Sequence variants of an antibody Fv against an Electrothrix MJ0042 family finger-like domain-containing protein

The site on this target, an MJ0042 family finger-like domain-containing protein from Electrothrix, poses a mixed chemical problem. A strand with alternating hydrophobic and charged side chains lies beside a helix bearing aromatic, aliphatic and acidic groups, so a binder must cover nonpolar surface while accommodating nearby charges and backbone amides. All structures here are predicted, and the effect of each mutation is inferred from a computed assessment of the interface, not from measurement.

Target sequence: MENKPAKPKIDFEIDDNANAALVISCGNCSTATKIPSEELSPDSHIKCSGCNYAFEITADDITAIKQYLDDAKKML

Starting Fv: VH: EVQLVESGGGLVQPGGSLRLSCAASGFTLSKYFMHWVRQAPGKGLEWVASILLRRGYTSYADSVKGRFTISADTSKNTAYLQMNSLRAEDTAVYYCARGGPGTIRIGGAGIFPYWGQGTLVTVSS VL: DIQMTQSPSSLSASVGDRVTITCRASQSIAFFLAWYQQKPGSAPSLLIYSAFTLQSGVPSRFSGSRSGTDFTLTISSLQPEDFATYYCQQAFTFTTFTFGQGTKVEIK

In silico complex, binder last:
């Protein structure tokens, strides 16, 4: 049988203080990993906080995510 | 239960005006992005306008800028689309859609999980 | 503006076939892509958001995947009720929203 984890669920949070974060629910263990937007960098290697599975998120993805979170903070 | 009910469509001559209504129930309209999306007969989906009342924010597609105005009335929990200077190419079914929440957990705020059934606008001589 | 290029424009397939529809974004949108199904005479309905996540109530035969700016909707075993038009939509911006032009799936 194949042993690949299910695709992650990707979401975003902005709290009451306008702090923005990437939230990834692991396809392997379902643990949500929260990374504040200011801790994201193009060379980040993001791992599940529950099972240490390394998510496949590229530098281009991180750049786009940071732009999205910046825009959301202005709107919301 | 979230529901959206559009009304106000009909036949109108070029240069005319119509106001569409989207009556919302099951949620507080001002907390969500609200959208109008249209579909010309036999064609694809085209986004028209959006409002986030909480932030006083509106946006429009280039094809309708200056002619259409999106608004909402929180006391009636209803969004509106005022359409002026109508053209034949505005002929479409107009859908009202609820976007994602404008606060806290946005989940992809630009997705449209709830749609009304649409109201037909025909612009013809 | 972000353009969404969808292919094919239409396809015919038999019940039980694996069907694949693609959508390309004109720039990086990370995972911010949704897929919709629209049956004749009805409003669109959300199938997939965040590129991969099935909306509640959507059958598991539907799945989404991504390679860079290329996104794919797959129906693993086409059913008669899957006759519909499918649209992708970028969810990356708050100011403009762009749909692909649609793919009509016809049952042979």

Numbering is sequential along each chain. Antibody residues carry a VH or VL label, and unlabeled residues belong to the target. Each variant is compared with the parent sequence, meaning the best design up to that point.

In the starting model, CDR-H3 runs along the target strand from Asp11 to Ile14. VL Phe31, Phe32, Phe92 and Phe94 cover a surface that includes Ile10, Phe12 and Tyr68, while VH Phe33, Arg55 and Tyr57 gather around Met75.

1. VH G108L is paired with VL T53R. The glycine lies at the margin of Asp11 and Tyr68, and the threonine rests against Lys9. The variant scores below the parent sequence and is set aside. The leucine reaches Phe12, but VH Gly107 loses its backbone hydrogen bond to Asp11, and VL Phe31 leaves Ile57 and Asp61. Added bulk may displace CDR-H3, and the arginine, still against Lys9, may suffer from the neighboring positive charge.

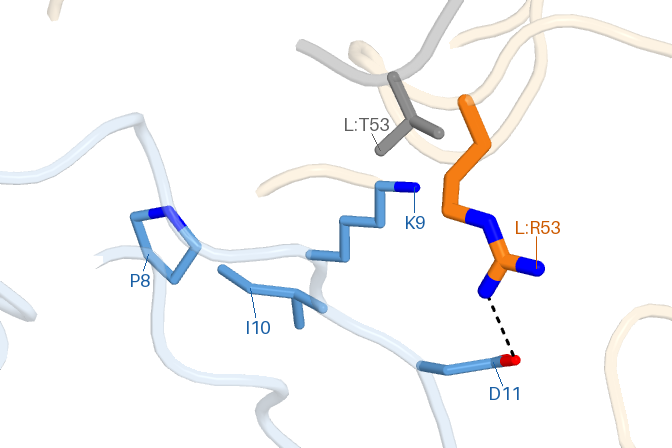
VL T53R near Pro8, Lys9, Ile10 and Asp11, with the old side chain in gray, the new one in orange and target residues in blue. Throughout, dashed lines are the polar contacts of just the one model drawn; only those that persist from model to model count as bonds in the text.

2. VH A109F and G110N alter adjacent CDR-H3 positions. The alanine's backbone hydrogen-bonds to Tyr68, whereas the glycine has no stable contact. The pair is computed to be favorable and enters the parent sequence. The phenylalanine lies against Ala72 and Leu76, the asparagine grazes Tyr68, and VH Leu52 now meets Met75. Fuller coverage of the helix's nonpolar end is a plausible cause, although neither mutation is tested alone.

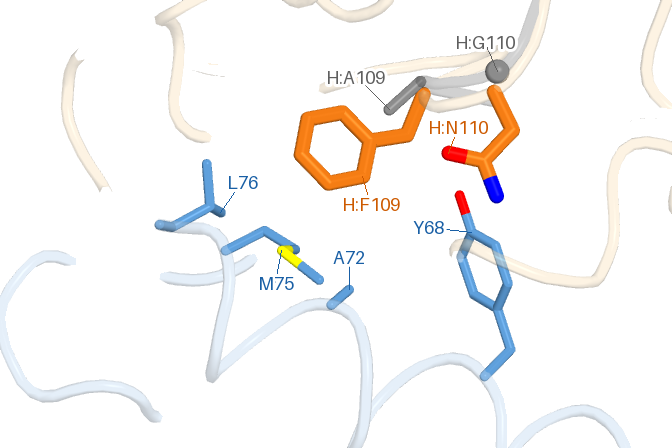
VH A109F and G110N beside Tyr68, Ala72, Met75 and Leu76.

3. VH I111Y accompanies VL T53G and F92E. The isoleucine has no persistent target partner, the threonine contacts Lys9, and the phenylalanine covers Ala64, Gln67 and Tyr68. The calculation disfavors the combination. Neither the tyrosine nor the glycine engages the target, and the glutamate only brushes Ala64 and Tyr68. Exchanging a ring for a carboxylate on this helix face probably sacrifices packing, and the lost Lys9 contact may add to the cost.

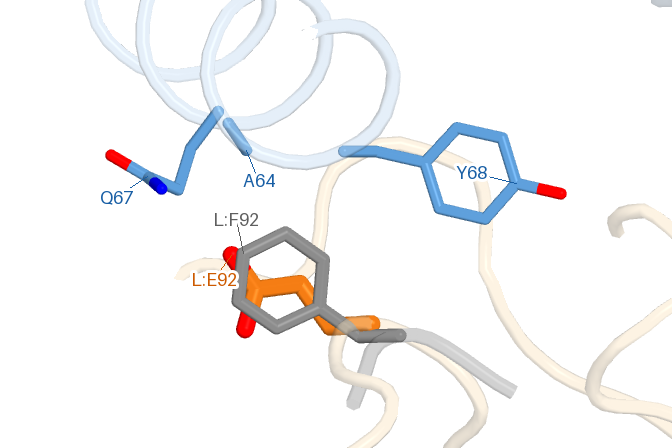
VL F92E with Ala64, Gln67 and Tyr68.

4. VH G107T and I111V replace a glycine whose backbone bonds to Asp11 and an isoleucine without a regular contact. The result is essentially unchanged, and the parent sequence stays. The threonine keeps the backbone bond and adds hydrogen bonds to Asp11 and the Phe12 backbone, while VH Phe109 leaves Ala72. The new polar contacts may only repay the cost of removing water from these groups.

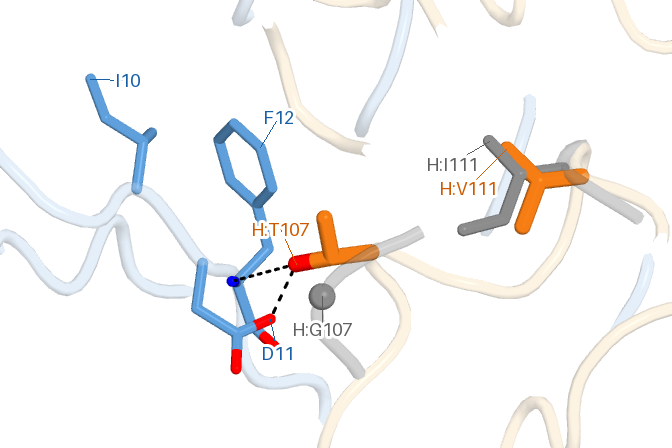
VH G107T and I111V, shown with Ile10, Asp11 and Phe12.

5. VH N110E is combined with VL F94D. The asparagine skims Tyr68, while the phenylalanine spans Tyr68, Asp71, Ala72 and Met75. This variant scores far below the parent sequence. Although the glutamate hydrogen-bonds to Tyr68, the aspartate retains packing only with Met75 and sits close to Asp71. Loss of a broad aromatic contact, compounded by repulsion between carboxylates, is the likely explanation.

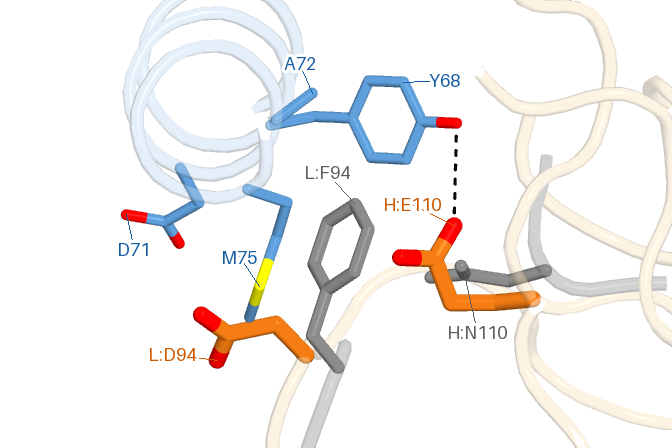
VL F94D and VH N110E near Tyr68, Asp71, Ala72 and Met75.

6. VH L52T changes a leucine lying against Met75, and VL F31I changes a ring touching Ile10 and Ile65. The calculation finds little difference, and neither mutation is kept. The threonine hydrogen-bonds to the Met75 backbone, the isoleucine holds Ile10, and VH Arg54 gains a salt bridge to Asp16. These polar gains may offset the reduced packing.

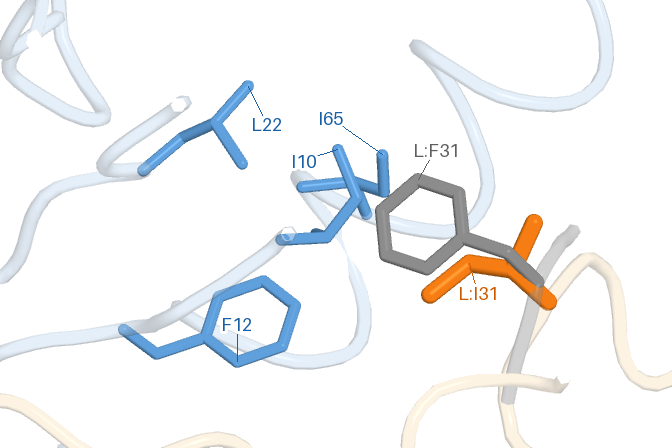
VL F31I among Ile10, Phe12, Leu22 and Ile65.

7. VL F31L and F32Y modify neighboring CDR-L1 rings, the first contacting Ile10 and Ile65 and the second Phe12, Ile65 and Tyr68. Together they are computed to be strongly unfavorable. The leucine makes only glancing contacts, while the tyrosine keeps its predecessor's partners. Since isoleucine is tolerated at VL position 31 in variant 6, ring loss alone is an incomplete explanation. Leucine may fit less well, or the tyrosine hydroxyl may be costly in nonpolar surroundings.

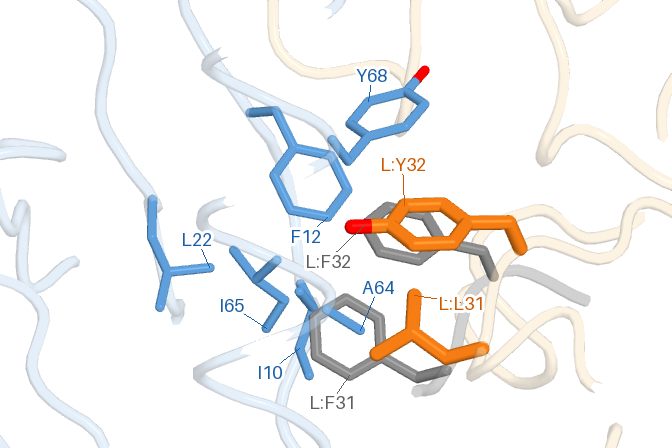
VL F31L and F32Y with Ile10, Phe12, Ile65 and Tyr68.

8. VH F109V and N110I are made with VL F52G. In the parent sequence, VH Phe109 meets Ala72 and Leu76, VH Asn110 grazes Tyr68, and VL Phe52 covers Lys7, Pro8 and Ile10. The set is disfavored by the calculation. The isoleucine settles against Tyr68, but the valine reaches only Leu76 and the glycine has no lasting contact. Removing both rings probably gives up more buried surface than the isoleucine restores.

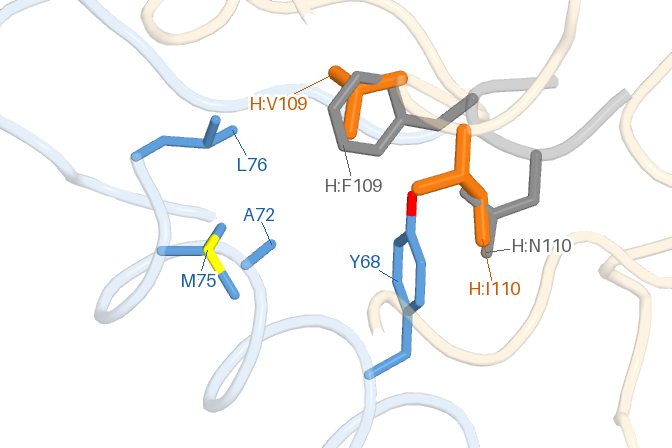
VH F109V and N110I beside Tyr68, Ala72, Met75 and Leu76.

9. VH F33L, L52M and R55E all alter residues touching Met75; the arginine also contacts Leu76 and bonds to its backbone. The variant scores about level with the parent sequence, which is retained. The leucine and glutamate still meet Met75, and the methionine does so marginally. Tolerance of even a charge reversal suggests that this edge of the interface has loose chemical requirements.

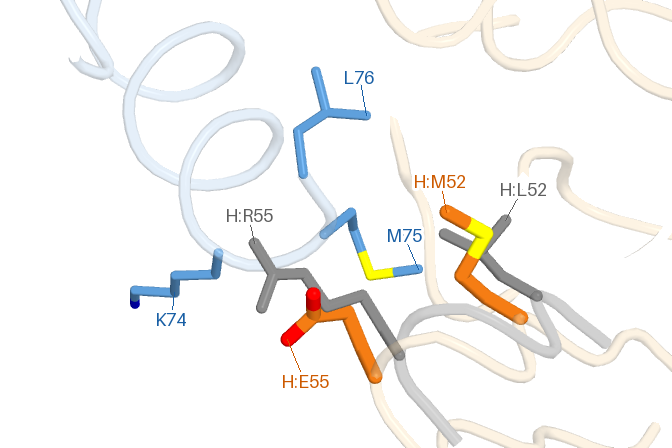
VH R55E and L52M near Lys74, Met75 and Leu76.

10. VH I104T and R105G replace an isoleucine against Glu13 and Ile14 and an arginine salt-bridged to Asp11 and Glu13. The computed effect is neutral, and the pair is not carried forward. Both new residues make scant contact, but VH Ile106 gains packing with Phe12 and Ile14 and a backbone hydrogen bond to Tyr68. Closer seating of that residue may compensate for the missing salt bridges.

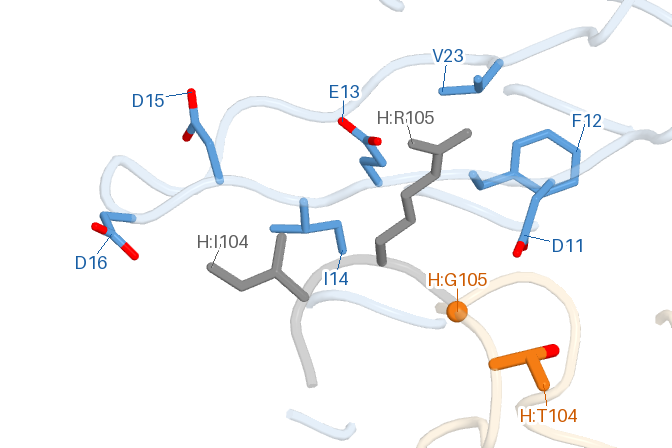
VH I104T and R105G along the target segment from Asp11 to Asp16.

11. VH R105H joins VL A30L and F94I. The arginine pairs with Asp11 and Glu13, the alanine abuts Asp61, and the phenylalanine lies across the helix from Tyr68 to Met75. The calculation strongly disfavors this variant. The antibody cannot be placed reliably on the target, so no contacts are available to explain the result. Loss of VL Phe94, shared with variant 5, is one candidate, and crowding at VL position 30 is another.

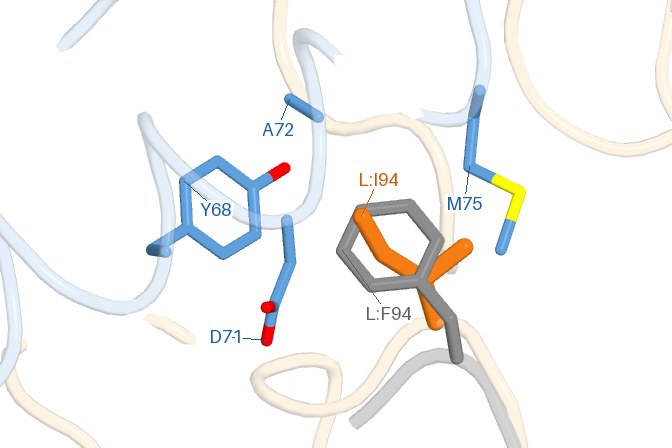
VL F94I with Tyr68, Asp71, Ala72 and Met75.

12. VH G102L, I104K and I106V all fall in CDR-H3. The glycine has no consistent partner, VH Ile104 touches Glu13 and Ile14, and VH Ile106 only brushes Asp11. The variant scores above the parent sequence and replaces it. The lysine forms a salt bridge with Asp16 and pairs its backbone with that of Ile14. The valine pairs likewise with Phe12, nestles among Phe12, Ile14 and Ala72, and bonds through its backbone to Tyr68. The leucine lightly touches Met75 and Leu76. The gain may reflect the new charge pair together with recovery of the strand pairing seen in the starting model, but the mutations' shares cannot be separated.

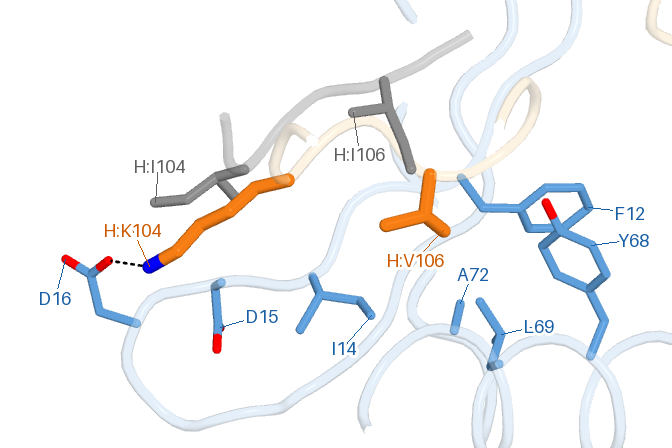
VH I104K and I106V near Phe12, Ile14, Asp16, Tyr68 and Ala72.

13. VH V106T and G108A are combined with VL I29T. The valine sits among Phe12, Ile14 and Ala72; the glycine has slight contact with Asp11 and Tyr68, and the isoleucine with Ala64. The change is computed to be unfavorable. VH Thr106 preserves the backbone bonds but loses packing with Phe12, and the other new residues do not engage the target. A hydroxyl may suit this nonpolar recess poorly, and, as in variant 1, the loop may need glycine at VH position 108.

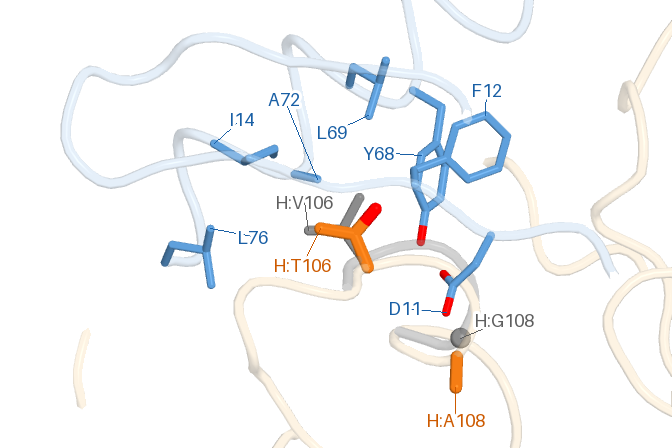
VH V106T and G108A with Asp11, Phe12, Ile14, Tyr68 and Ala72.

14. VH R105H is made with VL S50I and A91W. The arginine lies against Asp11, Glu13 and Val23, forming a salt bridge to Glu13 close to the like-charged Lys34. The serine and alanine just reach Ile10 and Tyr68, respectively. This combination scores below the parent sequence. The histidine hydrogen-bonds to Glu13, the isoleucine meets Ile10 and the tryptophan meets Tyr68. However, VL Phe92 loses Tyr68, VL Phe52 loses Pro8, and the bridge from VH Lys104 to Asp16 disappears. The larger side chains appear to displace existing contacts.

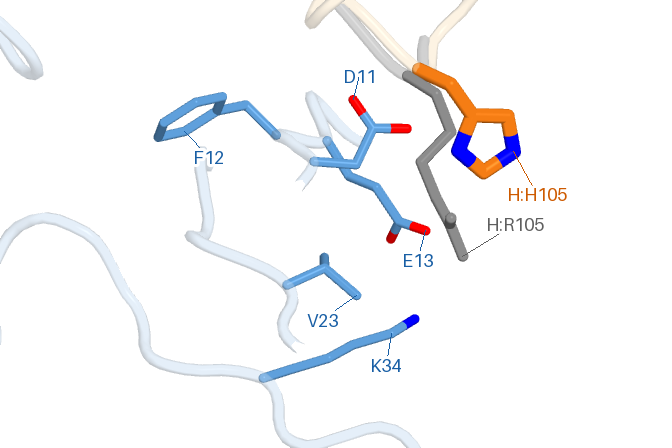
VH R105H beside Asp11, Glu13, Val23 and Lys34.

15. VH R55L and R105T remove two arginines. The first touches Met75 and bonds to the Leu76 backbone, and the second contacts Asp11, Glu13 and Val23. The pair is disfavored by the calculation. The leucine keeps only Met75, the threonine keeps only Asp11, and VH Val106 leaves Ala72. Lost polar contacts may contribute, but each arginine is replaced without net penalty in variant 9 or 10, so any such cost seems to depend on the substitute and its neighbors.

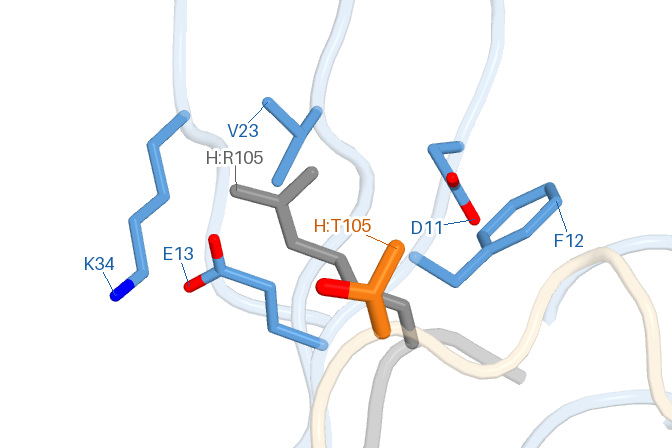
VH R105T near Asp11, Glu13, Val23 and Lys34.

16. VH K104R and F109R replace the lysine bridged to Asp16 and the ring covering Ala72, Met75 and Leu76. These mutations are computed to be unfavorable. VH Arg104 remains paired with Ile14 but lacks the salt bridge, and VH Arg109 exchanges the ring's packing for a hydrogen bond to the Ala72 backbone. Arginine's geometry may suit Asp16 less well than lysine's, and a charge beside the nonpolar helix end probably carries a desolvation cost.

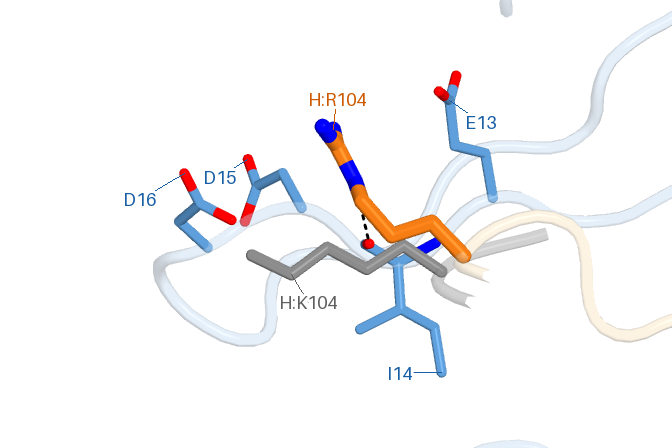
VH K104R with Glu13, Ile14, Asp15 and Asp16.

17. VH F109A is paired with VL F92Y. The VH ring contacts Ala72, Met75 and Leu76, and the VL ring contacts Ala64, Gln67 and Tyr68. The variant scores about the same as the parent sequence and is not adopted. The alanine scarcely reaches Tyr68, while the tyrosine stays against Ala64 and Tyr68 and adds a hydrogen bond to the Ala64 backbone. Either the tyrosine compensates for the lost packing, or VH Phe109 matters less in this background than its contacts suggest.

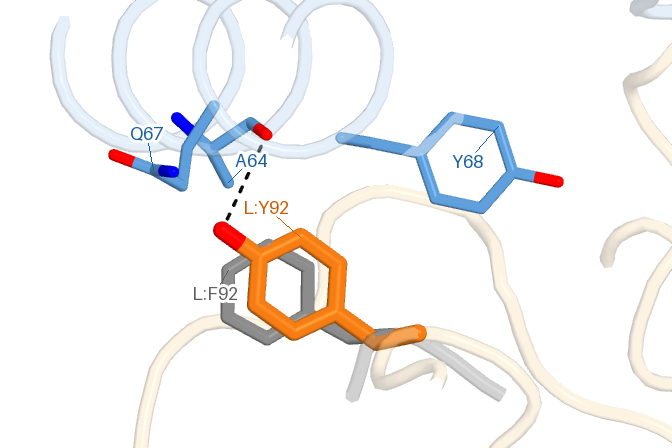
VL F92Y beside Ala64, Gln67 and Tyr68.

The best design overall is variant 12, which carries VH G102L, I104K, I106V, A109F and G110N with an unchanged VL. It scores far above the starting Fv, and its interface is predicted with confidence.

Final Fv: VH: EVQLVESGGGLVQPGGSLRLSCAASGFTLSKYFMHWVRQAPGKGLEWVASILLRRGYTSYADSVKGRFTISADTSKNTAYLQMNSLRAEDTAVYYCARGGPLTKRVGGFNIFPYWGQGTLVTVSS VL: DIQMTQSPSSLSASVGDRVTITCRASQSIAFFLAWYQQKPGSAPSLLIYSAFTLQSGVPSRFSGSRSGTDFTLTISSLQPEDFATYYCQQAFTFTTFTFGQGTKVEIK

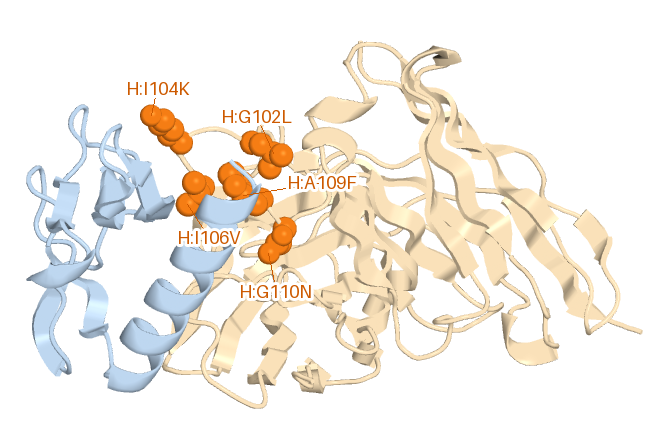
The whole final complex, with the target in pale blue, the Fv in pale orange and side chains that differ from the start as orange spheres.

Against this target, the predictions favor a CDR-H3 that pairs its backbone with Phe12 and Ile14. The preferred loop has lysine at VH 104 to reach Asp16, a compact hydrophobic residue at VH 106 between strand and helix, and glycine at VH 108. A nonpolar residue suits VH 109, where phenylalanine covers the helix end, although alanine is tolerated alongside VL F92Y. On VL, the predictions favor aromatic coverage: VL Phe94 along the helix, VL Phe32 against Phe12 and Tyr68, VL Phe52 over Pro8 and Ile10, and phenylalanine or tyrosine at VL 92. VL 31 accepts phenylalanine or isoleucine, the CDR-H1 and CDR-H2 residues around Met75 are comparatively permissive, and the value of VH Arg105 depends on context.

The calculations disfavor variants that put carboxylates at VL 92 or 94, hydroxyls at VH 106 or VL 32, a positive charge at VH 109, or extra bulk that displaces established contacts. Because every variant combines mutations, these preferences for individual positions remain inferences.